# Fitting a helical minibinder to a fish galectin

The target is a galectin from a teleost fish, a member of a family of sugar-binding proteins. The site is a surface of strands and neighbouring loops, with aromatic, polar and charged side chains. A 70-residue minibinder lays two helices across it.

Target sequence: MCVSNRGSKIKNMFFLFEFTIMQAIVYPAGSHCPPHCPPLYPCRFSINVGHDSDNIALHFNPRFDENVIVCNSLSGGSWGEEYREGSLSFNRGEECKFYINFTMEYFFIKLPDGSTMSFPNRLGDIKYKFFEVHGDARIVGIKIK

Starting binder: ENEFEDYSEEELIDMQREASREFSRLMRRIKENSGDDEEAEREERKLVREFERFMQNIWDEMERRFEREQ

All structures and outcomes here are computed, so read every binding effect as a prediction. Mutations are always in the binder, and each trial is compared with the current lead, initially the starting design.

## 1. Met55→Arg/Glu63→Asp

Problem: Is Met55→Arg/Glu63→Asp an upgrade?

Solution: No, a predicted downgrade. On helix 2, Met55 packs against target Asn101 and Glu63 forms a salt bridge with target Lys110. The variant cannot be placed reliably. Charge at a packing position or aspartate's shorter reach could be responsible.

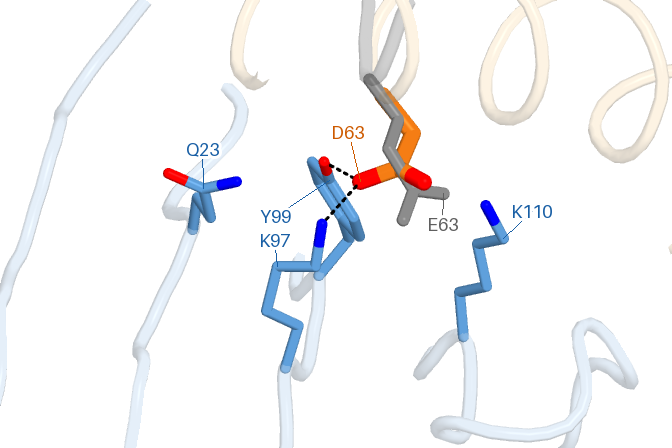
Glu63→Asp near target Tyr99 and Lys110, with the old side chain gray, the new one orange and target residues blue. In every panel, a dashed line is a polar contact in that particular model; a bond that most other predictions lack is treated as absent in the text.

## 2. Ser24→Asn/Asp60→Glu

Problem: Is Ser24→Asn/Asp60→Glu harmful or helpful?

Solution: Harmful, the prediction says. Ser24 on helix 1 hydrogen-bonds to target Glu105, and Asp60 on helix 2 pairs with target Lys110. The longer replacements leave the binding pose uncertain, hinting that length matters at one or both.

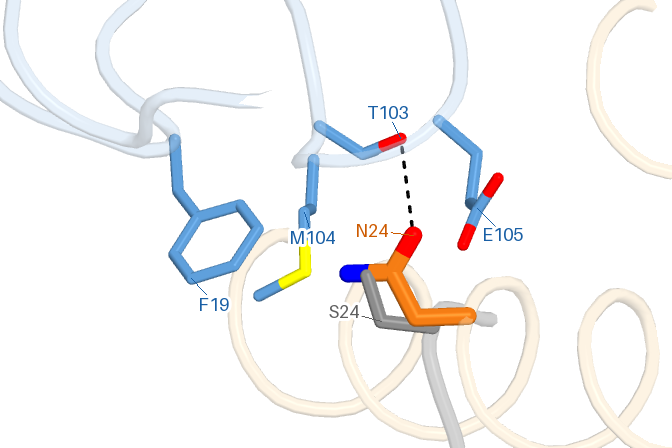
Ser24→Asn near target Thr103 and Glu105.

## 3. Phe51→His/Gln56→Ser/Phe66→Trp

Problem: Is Phe51→His/Gln56→Ser/Phe66→Trp tolerated without loss of affinity?

Solution: Yes, and predicted affinity improves greatly. Along helix 2, His51 keeps phenylalanine's contact with target Phe108 but loses Thr103. Ser56 trades a hydrogen bond to the target's Gly114 backbone for bonds to Thr116. Phe66 only grazed target Lys143, whereas the larger Trp66 rests on Tyr99 and Lys145. The credit cannot be divided, and all three enter the current lead.

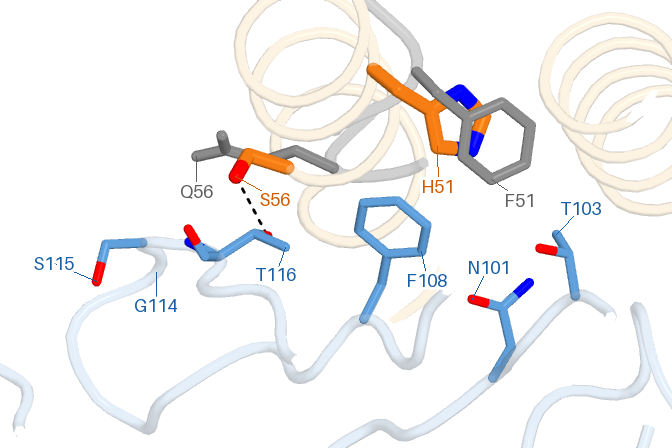
Gln56→Ser and Phe51→His near target Phe108, Gly114 and Thr116.

## 4. Ser20→Leu/Trp66→His

Problem: How does Ser20→Leu/Trp66→His alter the way the binder recognises the target?

Solution: Modelled recognition worsens sharply. Ser20 on helix 1 touches target Phe19, and leucine also reaches Asn101, Thr103 and Phe108. His66, however, has no lasting target contact. Losing tryptophan's packing may outweigh those additions, or leucine may crowd the interface.

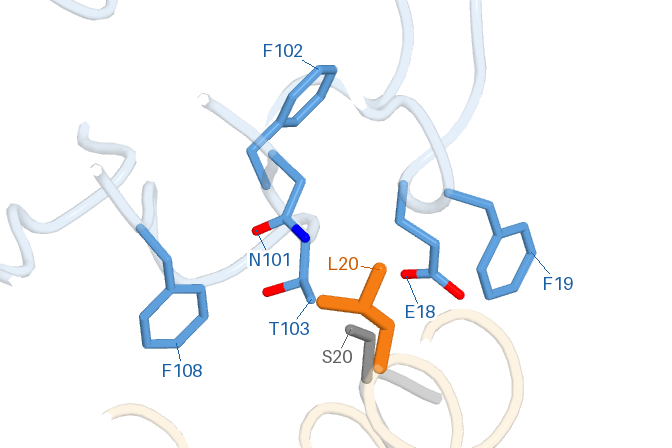
Ser20→Leu near target Phe19, Asn101, Thr103 and Phe108.

## 5. Glu9→Arg/Ser20→Val/Glu52→Asn

Problem: Is Glu9→Arg/Ser20→Val/Glu52→Asn predicted to give the better binder?

Solution: No, a much worse one, with no dependable pose. Arginine puts a positive charge where Glu9, early in helix 1, pairs with target Lys145. Valine adds bulk beside target Phe19. Asparagine may be too short to copy Glu52 on helix 2, which lies along target Phe108, Thr116 and Met117 and hydrogen-bonds to Ser118.

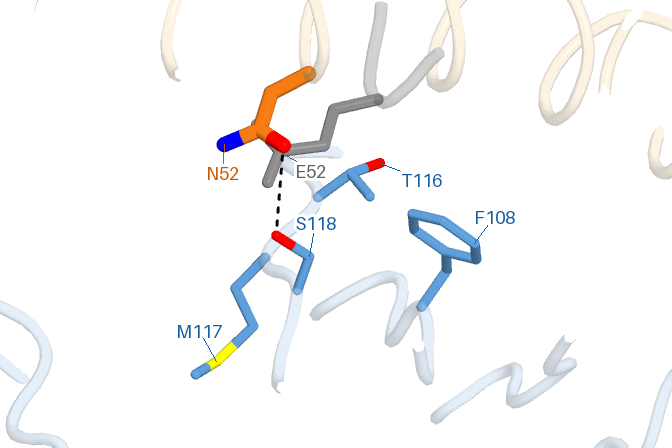
Glu52→Asn near target Phe108, Thr116 and Ser118.

## 6. Glu63→Tyr

Problem: Consider Glu63→Tyr. Does it raise, lower or preserve binding?

Solution: It lowers predicted binding. Tyrosine keeps the contact with target Tyr99 and adds Lys97, but forfeits the salt bridge to Lys110. Together with trial 1, this suggests a preference for an acid with glutamate's reach.

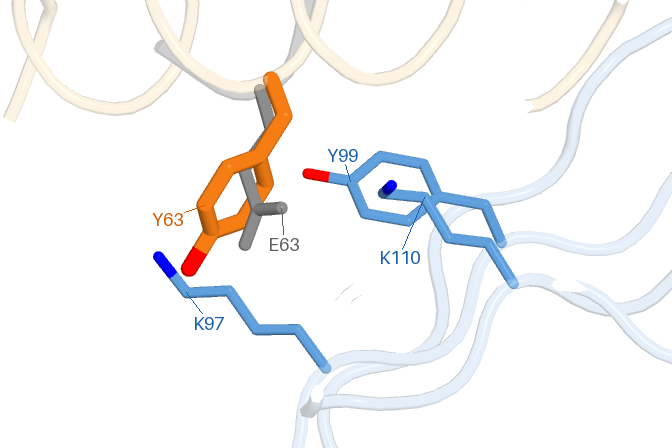
Glu63→Tyr near target Lys97, Tyr99 and Lys110.

## 7. Arg17→Leu/Ser56→Thr

Problem: Is Arg17→Leu/Ser56→Thr an upgrade?

Solution: No, it is computed to be a downgrade. Arg17 on helix 1 packs on target Phe19 and hydrogen-bonds to the Lys145 backbone, while leucine touches only Glu18. Thr56 still bonds to target Thr116, but no longer to its backbone. Either loss might outweigh the contacts gained elsewhere.

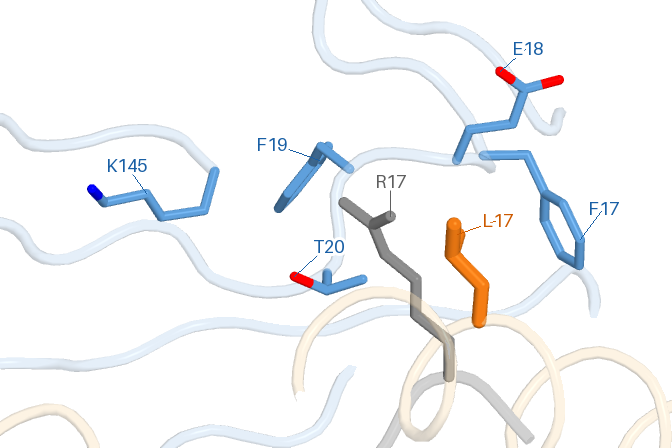
Arg17→Leu near target Glu18, Phe19 and Lys145.

## 8. Gln16→Lys/Glu52→Tyr

Problem: Is Gln16→Lys/Glu52→Tyr harmful or helpful?

Solution: Very harmful, by prediction. On helix 1, Lys16 gives up glutamine's hydrogen bonds to target Asn101 and the Phe19 backbone, bonding to the Lys145 backbone instead. Tyr52 engages only target Thr116, losing Phe108, Met117 and Ser118. As in trial 5, replacing Glu52 is a plausible but unisolated cause.

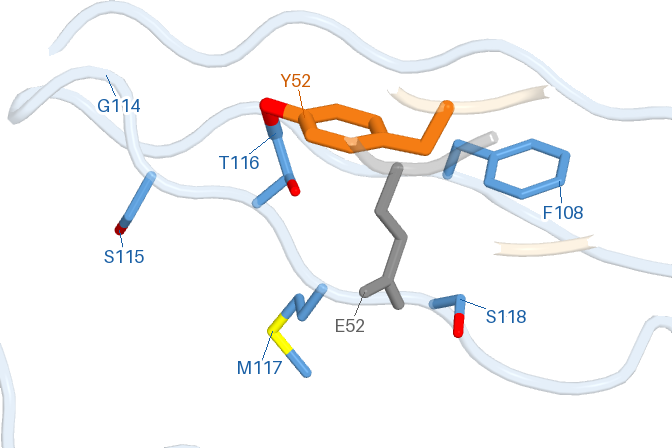
Glu52→Tyr near target Phe108, Thr116, Met117 and Ser118.

## 9. Glu9→Leu/Arg17→Phe/Glu44→Tyr

Problem: Is Glu9→Leu/Arg17→Phe/Glu44→Tyr tolerated without loss of affinity?

Solution: No, predicted affinity falls steeply, and the model finds no convincing placement. Leu9 and Phe17 cannot reproduce the polar links to target Lys145, while Tyr44 on helix 2 replaces an acid that hydrogen-bonds to target Tyr106. Greasier side chains seem a poor exchange for at least one of these.

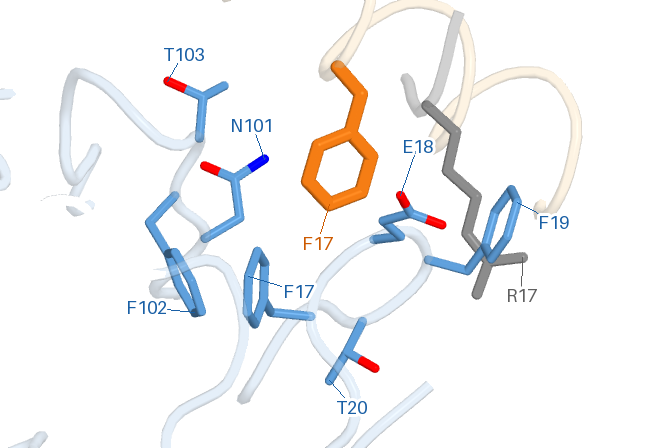
Arg17→Phe near target Glu18, Phe19 and Thr20.

## 10. Trp59→Phe

Problem: How does Trp59→Phe alter recognition of the target?

Solution: Predicted recognition improves. Position 59 on helix 2 sits among target Ile21, Tyr99, Asn101, Phe108, Lys110 and Thr116. Phenylalanine keeps these neighbours, losing Ile109. The smaller ring may let the helices settle better, since binder Phe23 now reaches target Thr103 and binder Met55 reaches target Phe108. Phe59 joins the current lead.

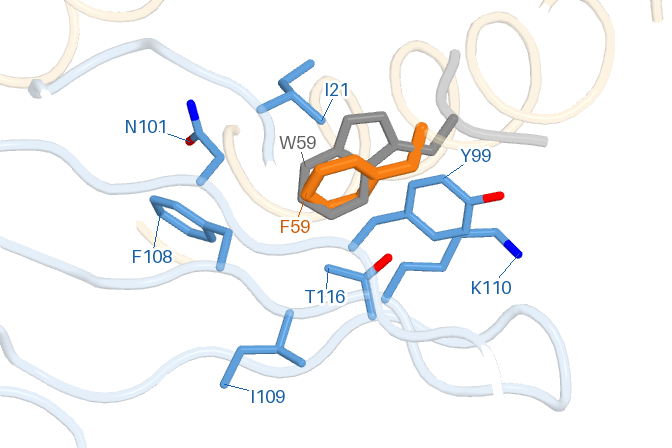
Trp59→Phe among target Ile21, Tyr99, Phe108 and Lys110.

## 11. Glu9→Asp/Ile13→Met

Problem: Is the Glu9→Asp/Ile13→Met variant predicted to be the better binder?

Solution: Yes, predicted better. Asp9 keeps the salt bridge to target Lys145. A turn along helix 1, Ile13 has no persistent contact in the current lead, whereas the longer, flexible Met13 packs on target Ile21 and Lys145. That may explain the gain, though neither mutation is tested alone. Both are carried forward.

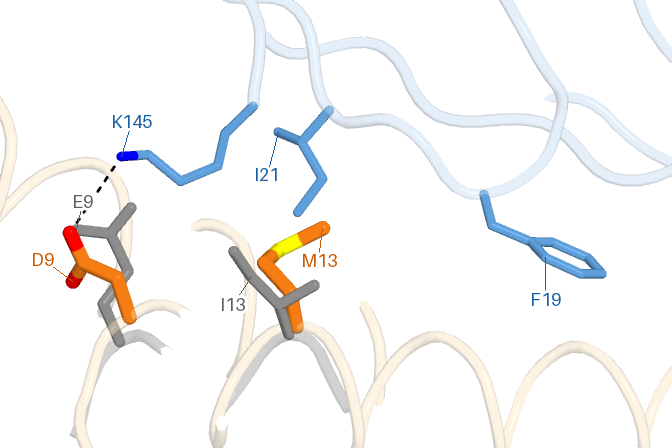
Ile13→Met and Glu9→Asp near target Ile21 and Lys145.

## 12. Arg21→Lys

Problem: Consider Arg21→Lys. Does it raise, lower or preserve binding?

Solution: It roughly preserves predicted binding. Both side chains lean from helix 1 onto target Phe19, probably through their hydrocarbon stems. Arg21 stays.

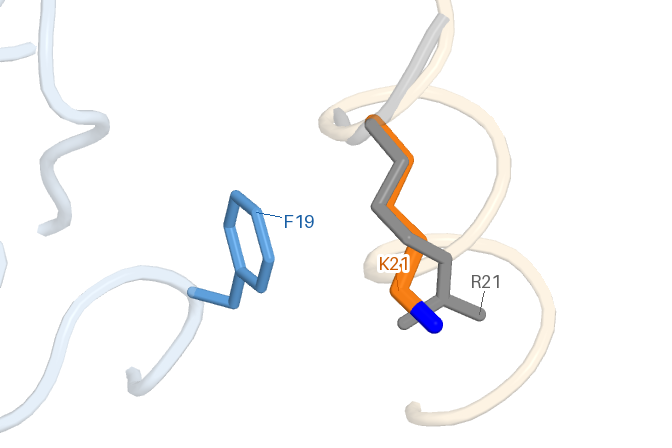
Arg21→Lys beside target Phe19.

## 13. Asp9→Tyr/Phe59→Tyr

Problem: Is Asp9→Tyr/Phe59→Tyr an upgrade?

Solution: No, a modelled downgrade. Tyr9 touches target Lys145 but cannot form a salt bridge. Tyr59 gains hydrogen bonds to the target backbone at Asn101 and Phe108, yet loses Ile100, Ile109 and Thr116. Binder Ser56 also loses its bond to target Thr116. The missing charge or the cost of burying a hydroxyl could be to blame.

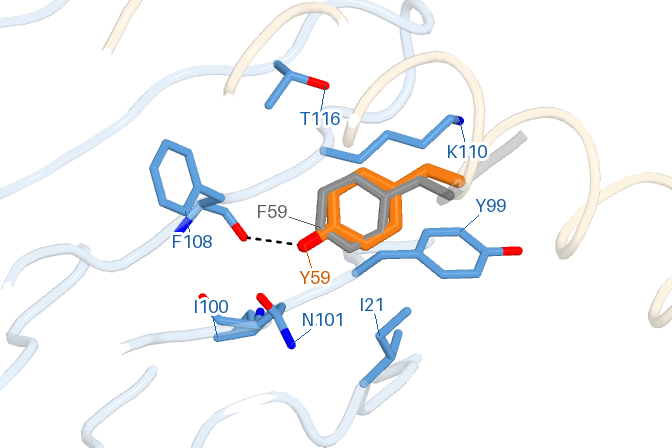
Phe59→Tyr near target Tyr99, Asn101 and Phe108.

## 14. Phe23→His

Problem: Is Phe23→His harmful or helpful?

Solution: Neither, according to the prediction. Phe23 on helix 1 packs against target Thr103, Tyr106 and Phe108, while histidine merely brushes Phe108 and Ser118. The contacts do not explain why this costs so little. Phe23 is retained.

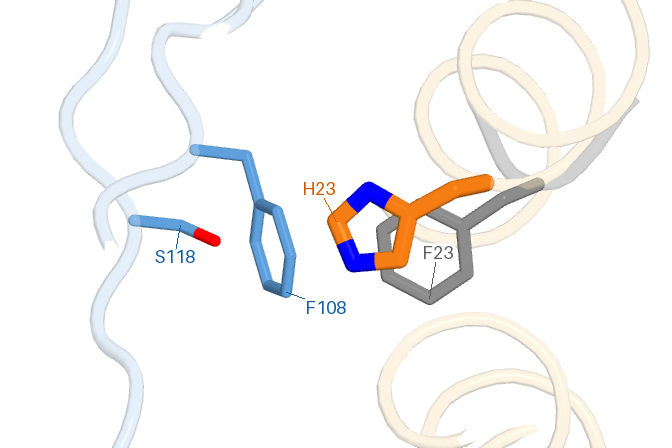
Phe23→His near target Phe108 and Ser118, with the old binder superimposed on the new pose.

## 15. Gln16→Ile

Problem: Is Gln16→Ile tolerated without loss of affinity?

Solution: Yes, with predicted affinity about unchanged. Isoleucine gives up the hydrogen bonds to target Phe19 and Asn101 but packs on Phe19 and Ile21, perhaps an even trade. Those bonds therefore look dispensable, which strengthens the suspicion of Tyr52 in trial 8. Gln16 remains.

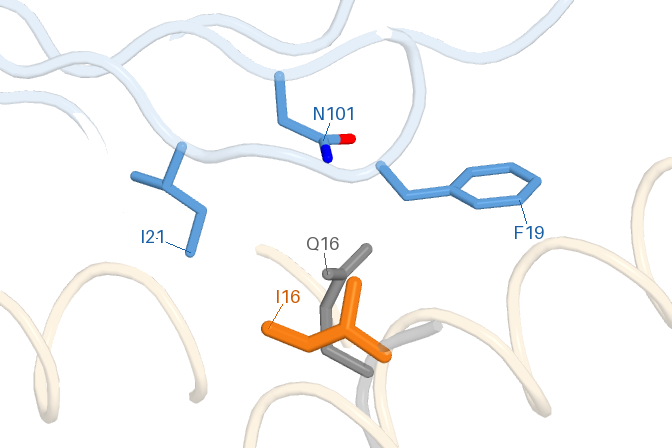
Gln16→Ile near target Phe19, Ile21 and Asn101.

## 16. Arg21→Met

Problem: How does Arg21→Met alter recognition of the target?

Solution: Modelled recognition is essentially unchanged. Methionine rests on target Phe19 as arginine and lysine do, suggesting that packing here needs no charge. The current lead keeps Arg21.

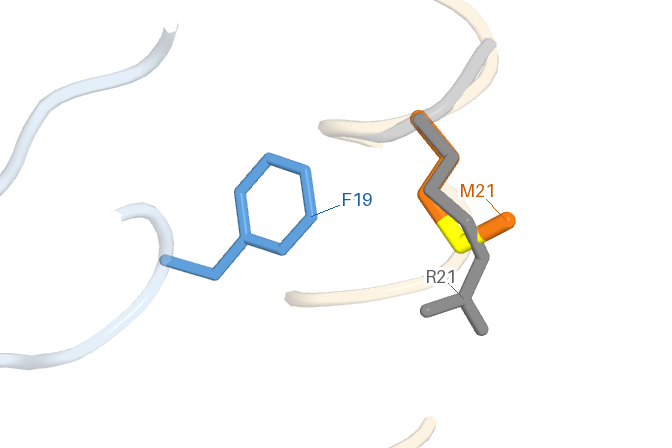
Arg21→Met beside target Phe19.

## What this galectin wants

The best design comes from trial 11 and carries Glu9→Asp/Ile13→Met/Phe51→His/Gln56→Ser/Trp59→Phe/Phe66→Trp. It is predicted to bind far better than the start, with a confidently modelled interface.

Final binder: ENEFEDYSDEELMDMQREASREFSRLMRRIKENSGDDEEAEREERKLVREHERFMSNIFDEMERRWEREQ

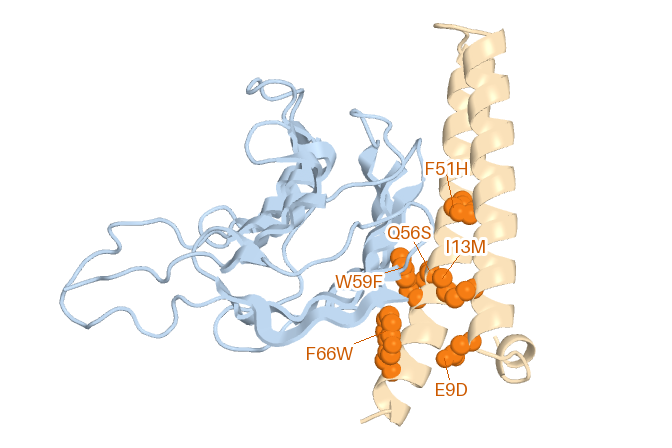
The whole final complex, with the target pale blue, the binder pale orange and side chains that differ from the start as orange spheres.

The clearest evidence comes from single mutations. There the predictions favor phenylalanine over tryptophan at binder position 59, against target Tyr99 and Phe108, and glutamate over tyrosine at 63, facing target Lys110. Positions 16, 21 and 23 accept some variety.

Combined mutations give more tentative advice. On helix 1, the predictions favor an acid at 9 and methionine at 13 near target Lys145, arginine at 17 by target Phe19, and small serines at 20 and 24. On helix 2, they favor Glu52 and Ser56 hydrogen-bonding along the target's Thr116–Ser118 strand, His51 and Met55 on target Phe108, Asp60 by target Lys110, and a broad tryptophan at 66 over target Tyr99.

They argue against trading salt bridges or the bonds of Glu52 for bulky side chains, and against assuming that extra contacts alone make a better binder.